# Shaping an antibody Fv against a PadR regulator

A lone tryptophan sits among the lysines and acidic side chains of this site on a PadR family transcriptional regulator from Chryseolinea soli. Every structure and outcome here is computed, and none comes from an assay.

Target sequence: MKGYIGEFEELVLLTIASLGEDAYGVSIKEDIEKRSDRSISIGALHSTITRLEEKGLIKSWLGEPTQERGGRRKRFFEITHQGKLSLHHIKDLRDELWKLSRTALSLAK

Starting Fv: VH: EVQLVESGGGLVQPGGSLRLSCAASEFTLSSYGMSWVRQAPGKGLEWVSVIRRRGNTNYADSVKGRFTISRDNSKNTLYLQMNSLRAEDTGVYYCARIDRFSDDYWGQGTLVTVSS VL: DIQMTQSPSSLSASVGDRVTITCQASQDIGRSLNWYQQKPGKAPKLLIFDGSTLQTGVPSRFSASGSGTDFTFTISSLQPEDIATYYCHQRYKGRRTFGQGTRLEIK

Numbering runs sequentially along each chain. Binder residues carry VH or VL, and all others belong to the target. Each candidate is made from the current lead, initially the starting Fv.

## Candidate 1

Problem: How does VL D50R + VL G94L compare with the current lead?

Solution: It is expected to be a weaker binder. VL D50, in CDR-L2, forms a salt bridge with K84, which arginine would plausibly repel. VL G94 only grazes W61. No reliable pose emerges, and either mutation could be responsible.

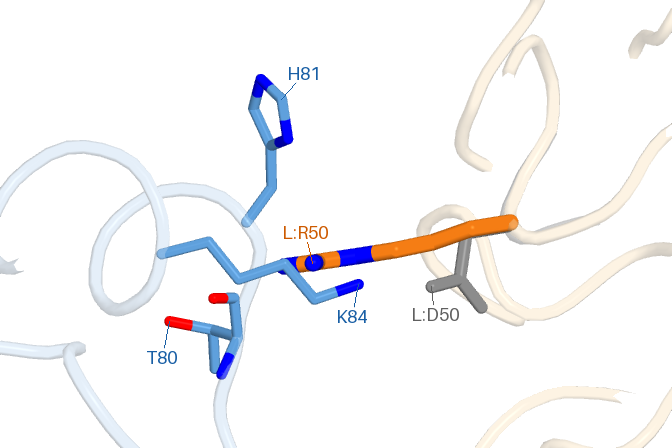
VL D50R overlaid on the earlier pose near T80, H81 and K84, with the old side chain gray, the new one orange and target residues blue. Dashes in these pictures mark polar contacts in a single prediction; only those that persist from model to model count as bonds in the text.

## Candidate 2

Problem: What follows from VH Y59T + VL D50T?

Solution: The calculation disfavors the pair, and its placement is uncertain. VH Y59 has no lasting target contact, so losing the charge opposite K84 is the likelier cause.

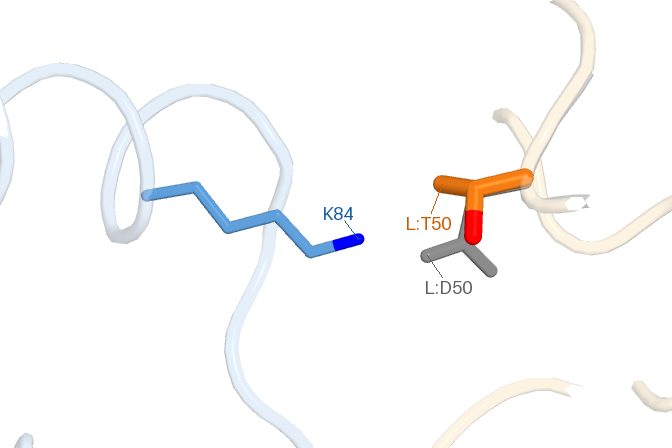
VL D50T overlaid on the earlier pose beside K84.

## Candidate 3

Problem: How does VH F101A + VL G94Y fare?

Solution: It is inferior by the score, with no dependable pose. VH F101, in CDR-H3, rests against G20, E21 and E78, a surface alanine is too small to cover. Tyrosine may also crowd the space near W61.

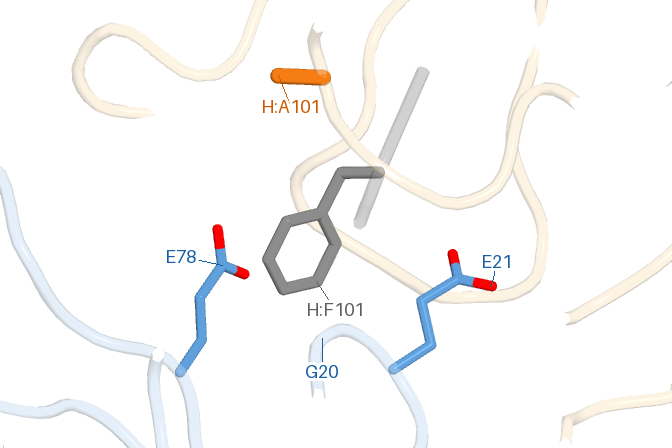
VH F101A overlaid on the earlier pose by G20, E21 and E78.

## Candidate 4

Problem: What does VL R91H do in CDR-L3?

Solution: Weaker binding is expected. The arginine pairs with E78 on a target strand. Histidine, shorter and mostly neutral, probably cannot replace that salt bridge, and the model finds no convincing pose.

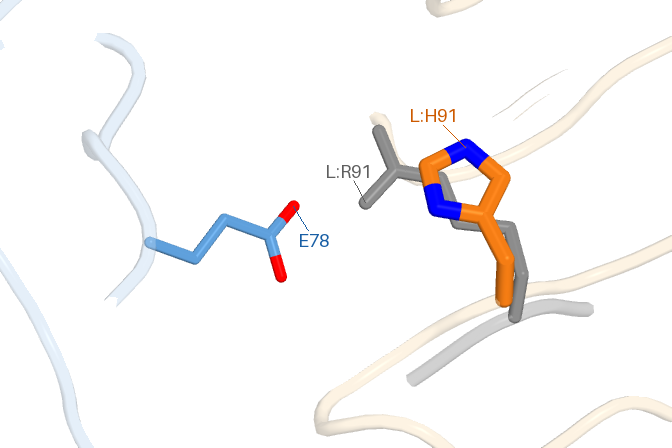
VL R91H beside E78.

## Candidate 5

Problem: Where does VH R100Q + VL R96P rank?

Solution: It scores below the current lead and cannot be placed with confidence. VH R100 lies against S18 and G20, while VL R96 forms a salt bridge with E21. Both charges go, and proline may also distort CDR-L3.

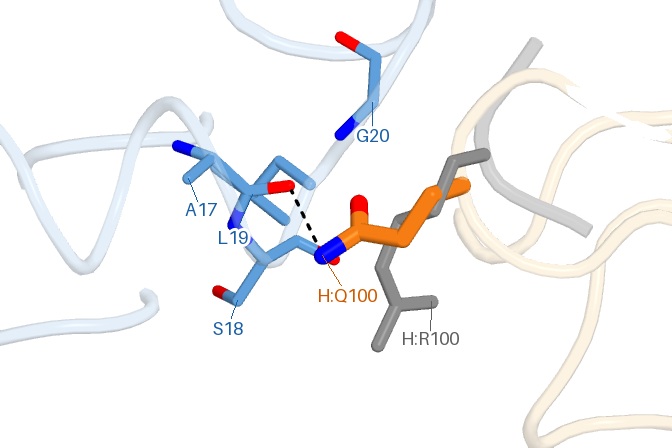
VH R100Q near A17, S18, L19 and G20.

## Candidate 6

Problem: What is the effect of VH I98N in CDR-H3?

Solution: This candidate is disfavored, and its pose is unresolved. The isoleucine hardly reaches E21, so contacts do not explain the result. It may support the loop's shape.

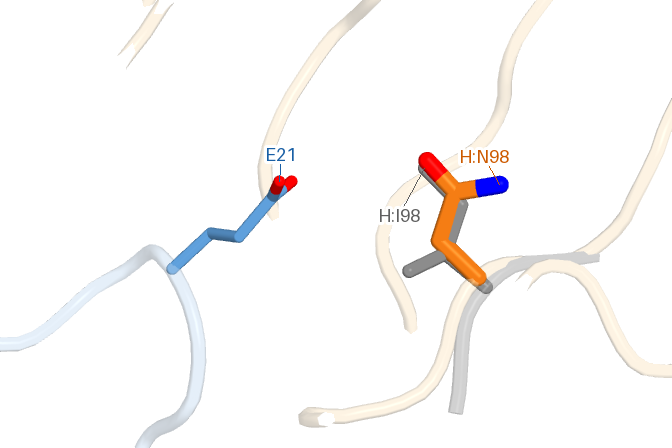
VH I98N overlaid on the earlier pose near E21.

## Candidate 7

Problem: How does VH N56L + VL D50E compare?

Solution: The pair is predicted to bind more weakly, with no trustworthy pose. Leucine cannot reproduce the hydrogen bond from VH N56 to K74. Glutamate keeps the charge facing K84, though its extra length may fit poorly.

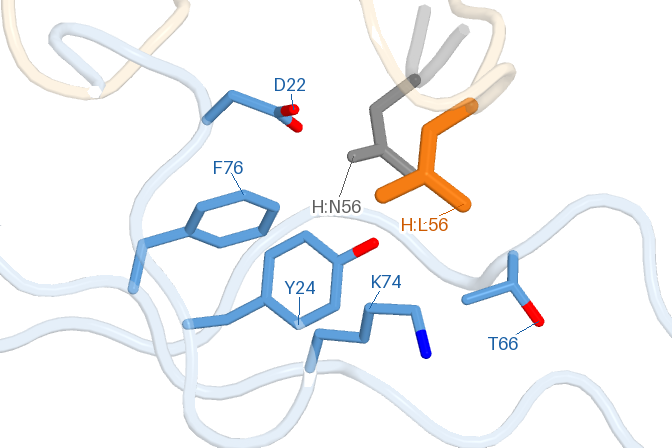
VH N56L among D22, Y24, T66, K74 and F76.

## Candidate 8

Problem: What happens with VH R52Y + VL Y92F?

Solution: The score is inferior and the placement unclear. VH R52, in CDR-H2, lies along E21 and pairs with its charge, which tyrosine cannot do. That probably matters more than removing a hydroxyl from VL Y92, which only brushes K59.

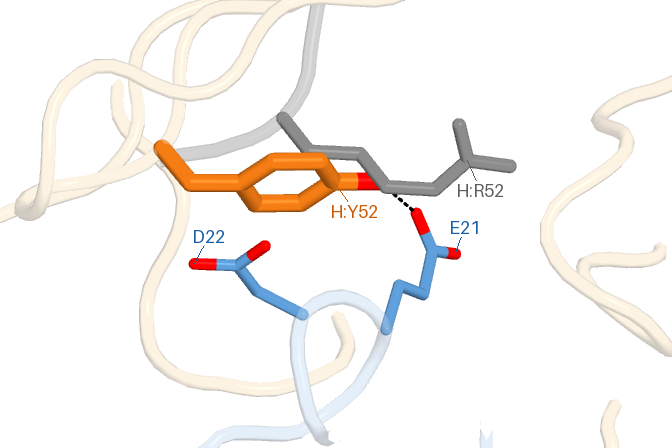
VH R52Y beside E21 and D22.

## Candidate 9

Problem: How is VH N56V + VL R96H judged?

Solution: The calculation prefers the current lead. Valine cannot hydrogen-bond to K74, and histidine is a poor substitute in the salt bridge to E21. Either loss might account for the unsettled pose.

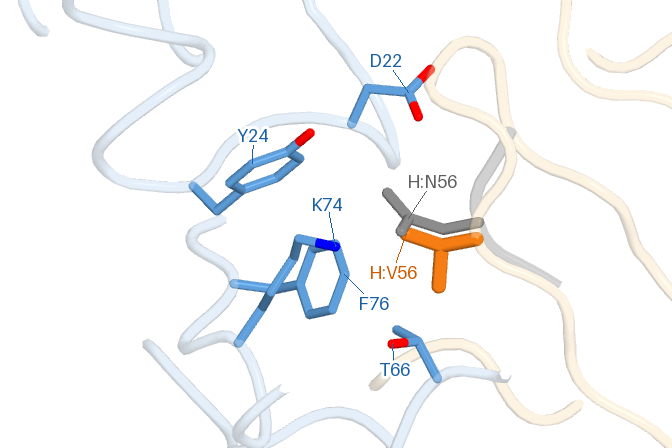
VH N56V overlaid on the earlier pose among D22, Y24, T66, K74 and F76.

## Candidate 10

Problem: What comes of VH N58D + VL R31H?

Solution: It is expected to be a stronger binder and becomes the current lead. VH D58 trades a hydrogen bond to E64 for a nearby like charge. VL H31 still packs against H81 but loses the arginine's hydrogen bond. Neither change explains the gain. New packing elsewhere, VH N56 against K74 and VL Y92 against K59, may contribute.

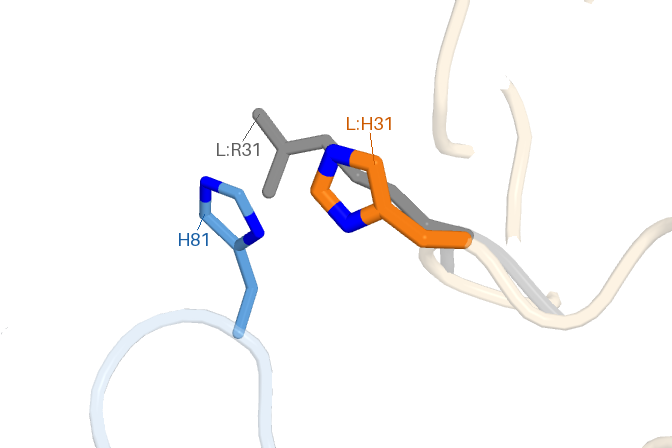
VL R31H beside H81.

## Candidate 11

Problem: What does VL S32L do in CDR-L1?

Solution: It is strongly disfavored and yields no credible pose. The serine hydrogen-bonds to K59. Leucine would put a larger, nonpolar group beside that lysine's charge, suggesting that this position needs a polar partner.

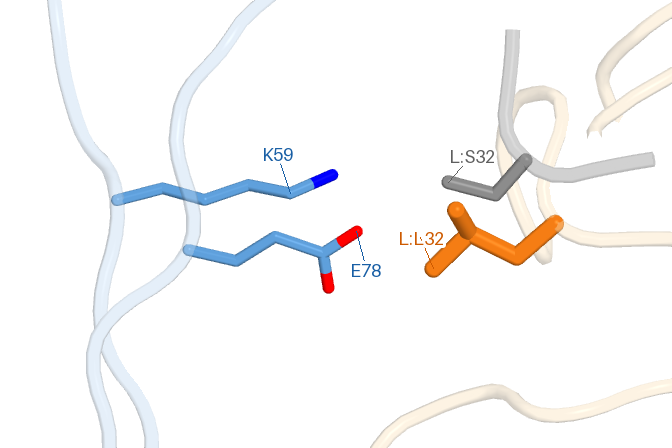
VL S32L near K59 and E78.

## Candidate 12

Problem: How does VL G94R fare in CDR-L3?

Solution: Much weaker binding is expected, and no pose is secure. The glycine only skims E21 and W61. Since the leucine and tyrosine candidates also lose, the loop may need glycine's small size or backbone freedom.

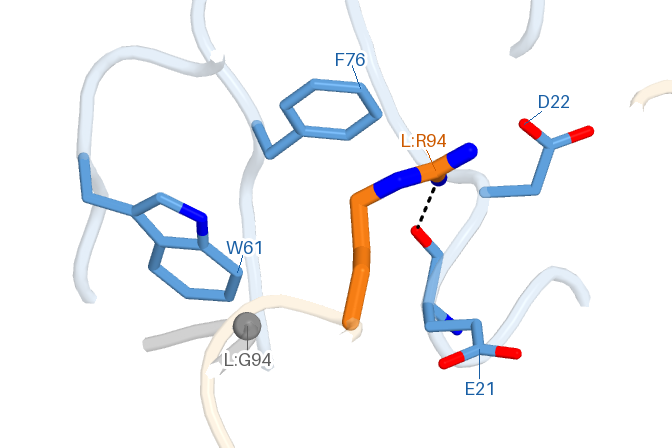
VL G94R among E21, D22, W61 and F76.

## Candidate 13

Problem: Where does VL H31R + VL R91Y rank?

Solution: It is far inferior by the score, with an undetermined pose. The first mutation restores the starting residue beside H81. The second removes the charge that pairs with E78, a likely cause given candidate 4.

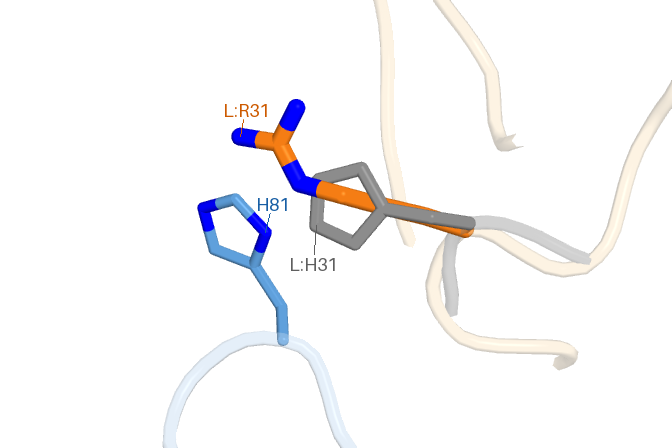
VL H31R beside H81.

## Candidate 14

Problem: What about VL H31Y + VL R91H?

Solution: The calculation heavily disfavors it and settles on no pose. VL R91H, already costly alone, again gives up the arginine facing E78. Whether tyrosine can replace histidine against H81 remains open.

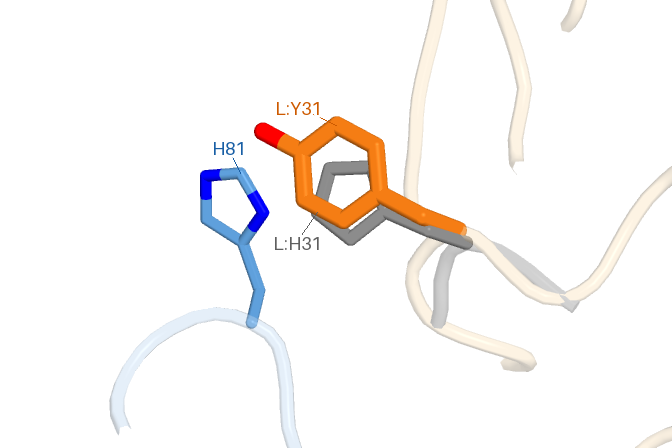
VL H31Y beside H81.

## Candidate 15

Problem: What is the effect of VL G30D in CDR-L1?

Solution: It is superior by the score and becomes the current lead. Glycine makes no persistent contact, whereas aspartate forms a salt bridge with K59 and a hydrogen bond to the H81 backbone. VL K93 also gains packing against K59. Giving that lysine an acidic partner plausibly drives the improvement.

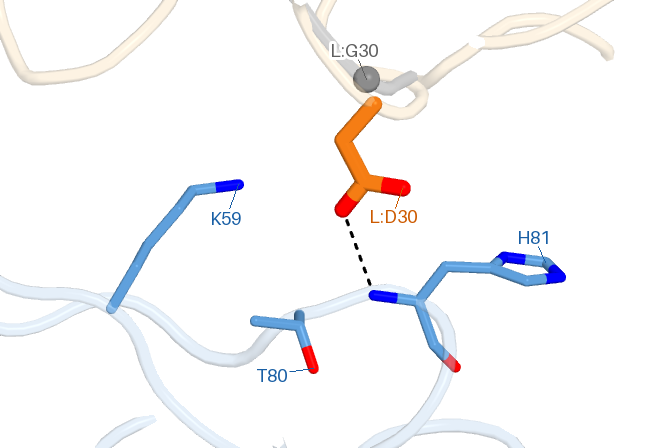
VL G30D near K59, T80 and H81.

## Candidate 16

Problem: How does VH R100V + VL S32D compare?

Solution: Favored by the calculation, it takes over as the current lead. VL D32 turns the serine's hydrogen bond to K59 into a salt bridge, despite sitting near the like charge of E78. VH R100 by now only grazes the target, as does valine. VH R53 gains hydrogen bonds to the S18 and L19 backbones. The extra charge pairing may help, but neither mutation is tested alone.

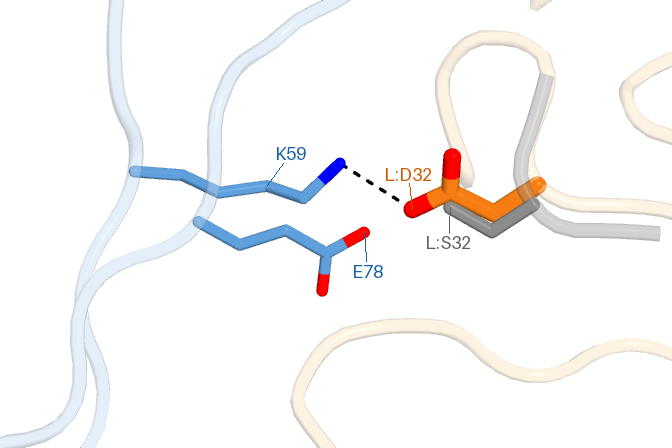
VL S32D near K59 and E78.

## Candidate 17

Problem: What follows from VL H31E + VL R96F?

Solution: It is expected to be a much weaker binder. VL E31 loses the packing against H81, and VL F96 barely reaches E21, where arginine makes a salt bridge. The pose shifts. VH R53 loses its bonds to L19 and D22, and new contacts, VH R53 with S18 and VH R52 with D22, apparently fail to compensate.

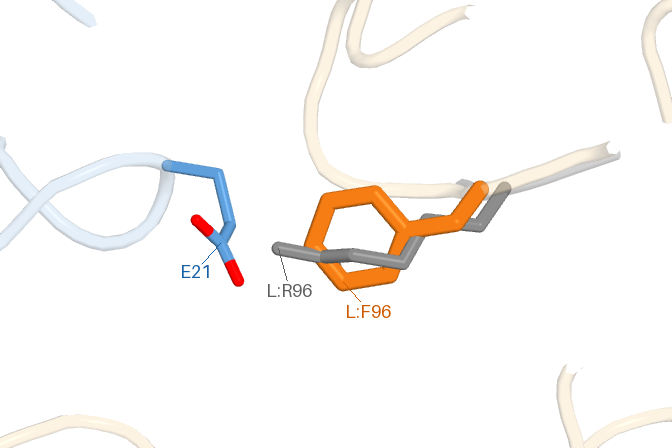
VL R96F beside E21, with the previous binder overlaid on the new pose.

## Candidate 18

Problem: How does VH N56D + VH D99Q fare?

Solution: The score is essentially unchanged, so the current lead stays. VH D56 replaces a hydrogen bond to K74 with a salt bridge and packing, and still rests on F76. VH position 99 has no steady contact either way. Losing the VH R52 salt bridge to E21 and the VH R53 bond to S18 may offset the gain.

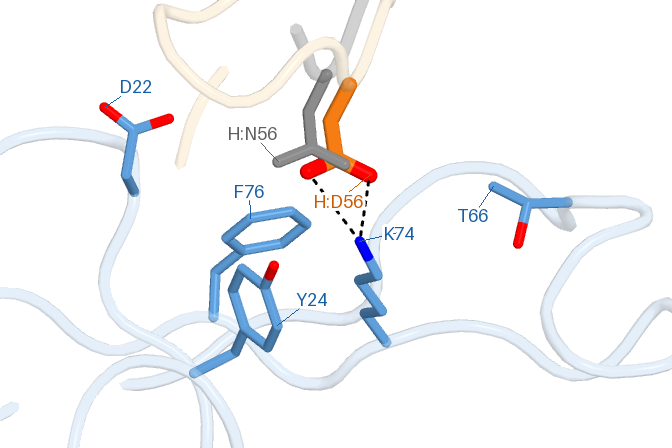
VH N56D among D22, Y24, T66, K74 and F76.

## What the predictions favor

The best design is candidate 16, carrying VH N58D + VH R100V + VL G30D + VL R31H + VL S32D. It is expected to bind far more strongly than the starting Fv, with moderate confidence in its modelled interface.

Final Fv: VH: EVQLVESGGGLVQPGGSLRLSCAASEFTLSSYGMSWVRQAPGKGLEWVSVIRRRGNTDYADSVKGRFTISRDNSKNTLYLQMNSLRAEDTGVYYCARIDVFSDDYWGQGTLVTVSS VL: DIQMTQSPSSLSASVGDRVTITCQASQDIDHDLNWYQQKPGKAPKLLIFDGSTLQTGVPSRFSASGSGTDFTFTISSLQPEDIATYYCHQRYKGRRTFGQGTRLEIK

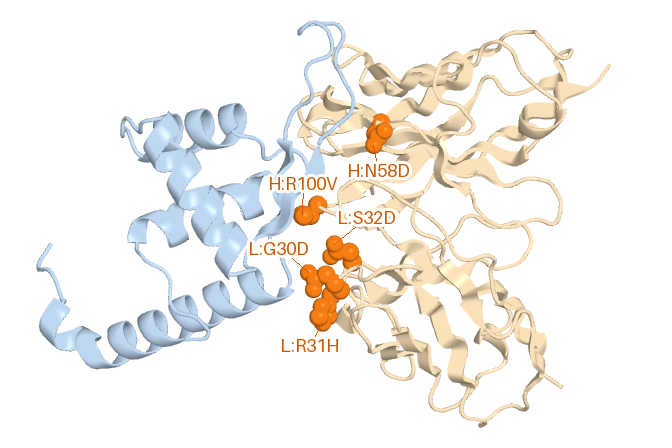
The final complex, with the target pale blue, the binder pale orange and side chains that differ from the start as orange spheres.

The predictions favor matching this site's charges locally. On the basic side, K59 takes aspartates at VL 30 and VL 32, with the clearest evidence for VL D30, and K84 pairs with VL D50. On the acidic side, arginines carry the interface: VL R91 meets E78, while VH R52 and VL R96 meet E21. VH R53 and VH R54 also pair with D22 and E30, though neither is varied.

Around these charges, the modelled interface has aromatic VH F101 over G20 and E21, VL H31 against H81, VL K93 along W61, and a polar asparagine or aspartate at VH 56 facing K74.

Single mutations argue against leucine at VL 32, histidine at VL 91, arginine at VL 94 and asparagine at VH 98. Paired mutations suggest, less firmly, avoiding other bulky residues at VL 94, nonpolar ones at VH 56, and any replacement of VL D50, VH F101 or the arginines facing E21.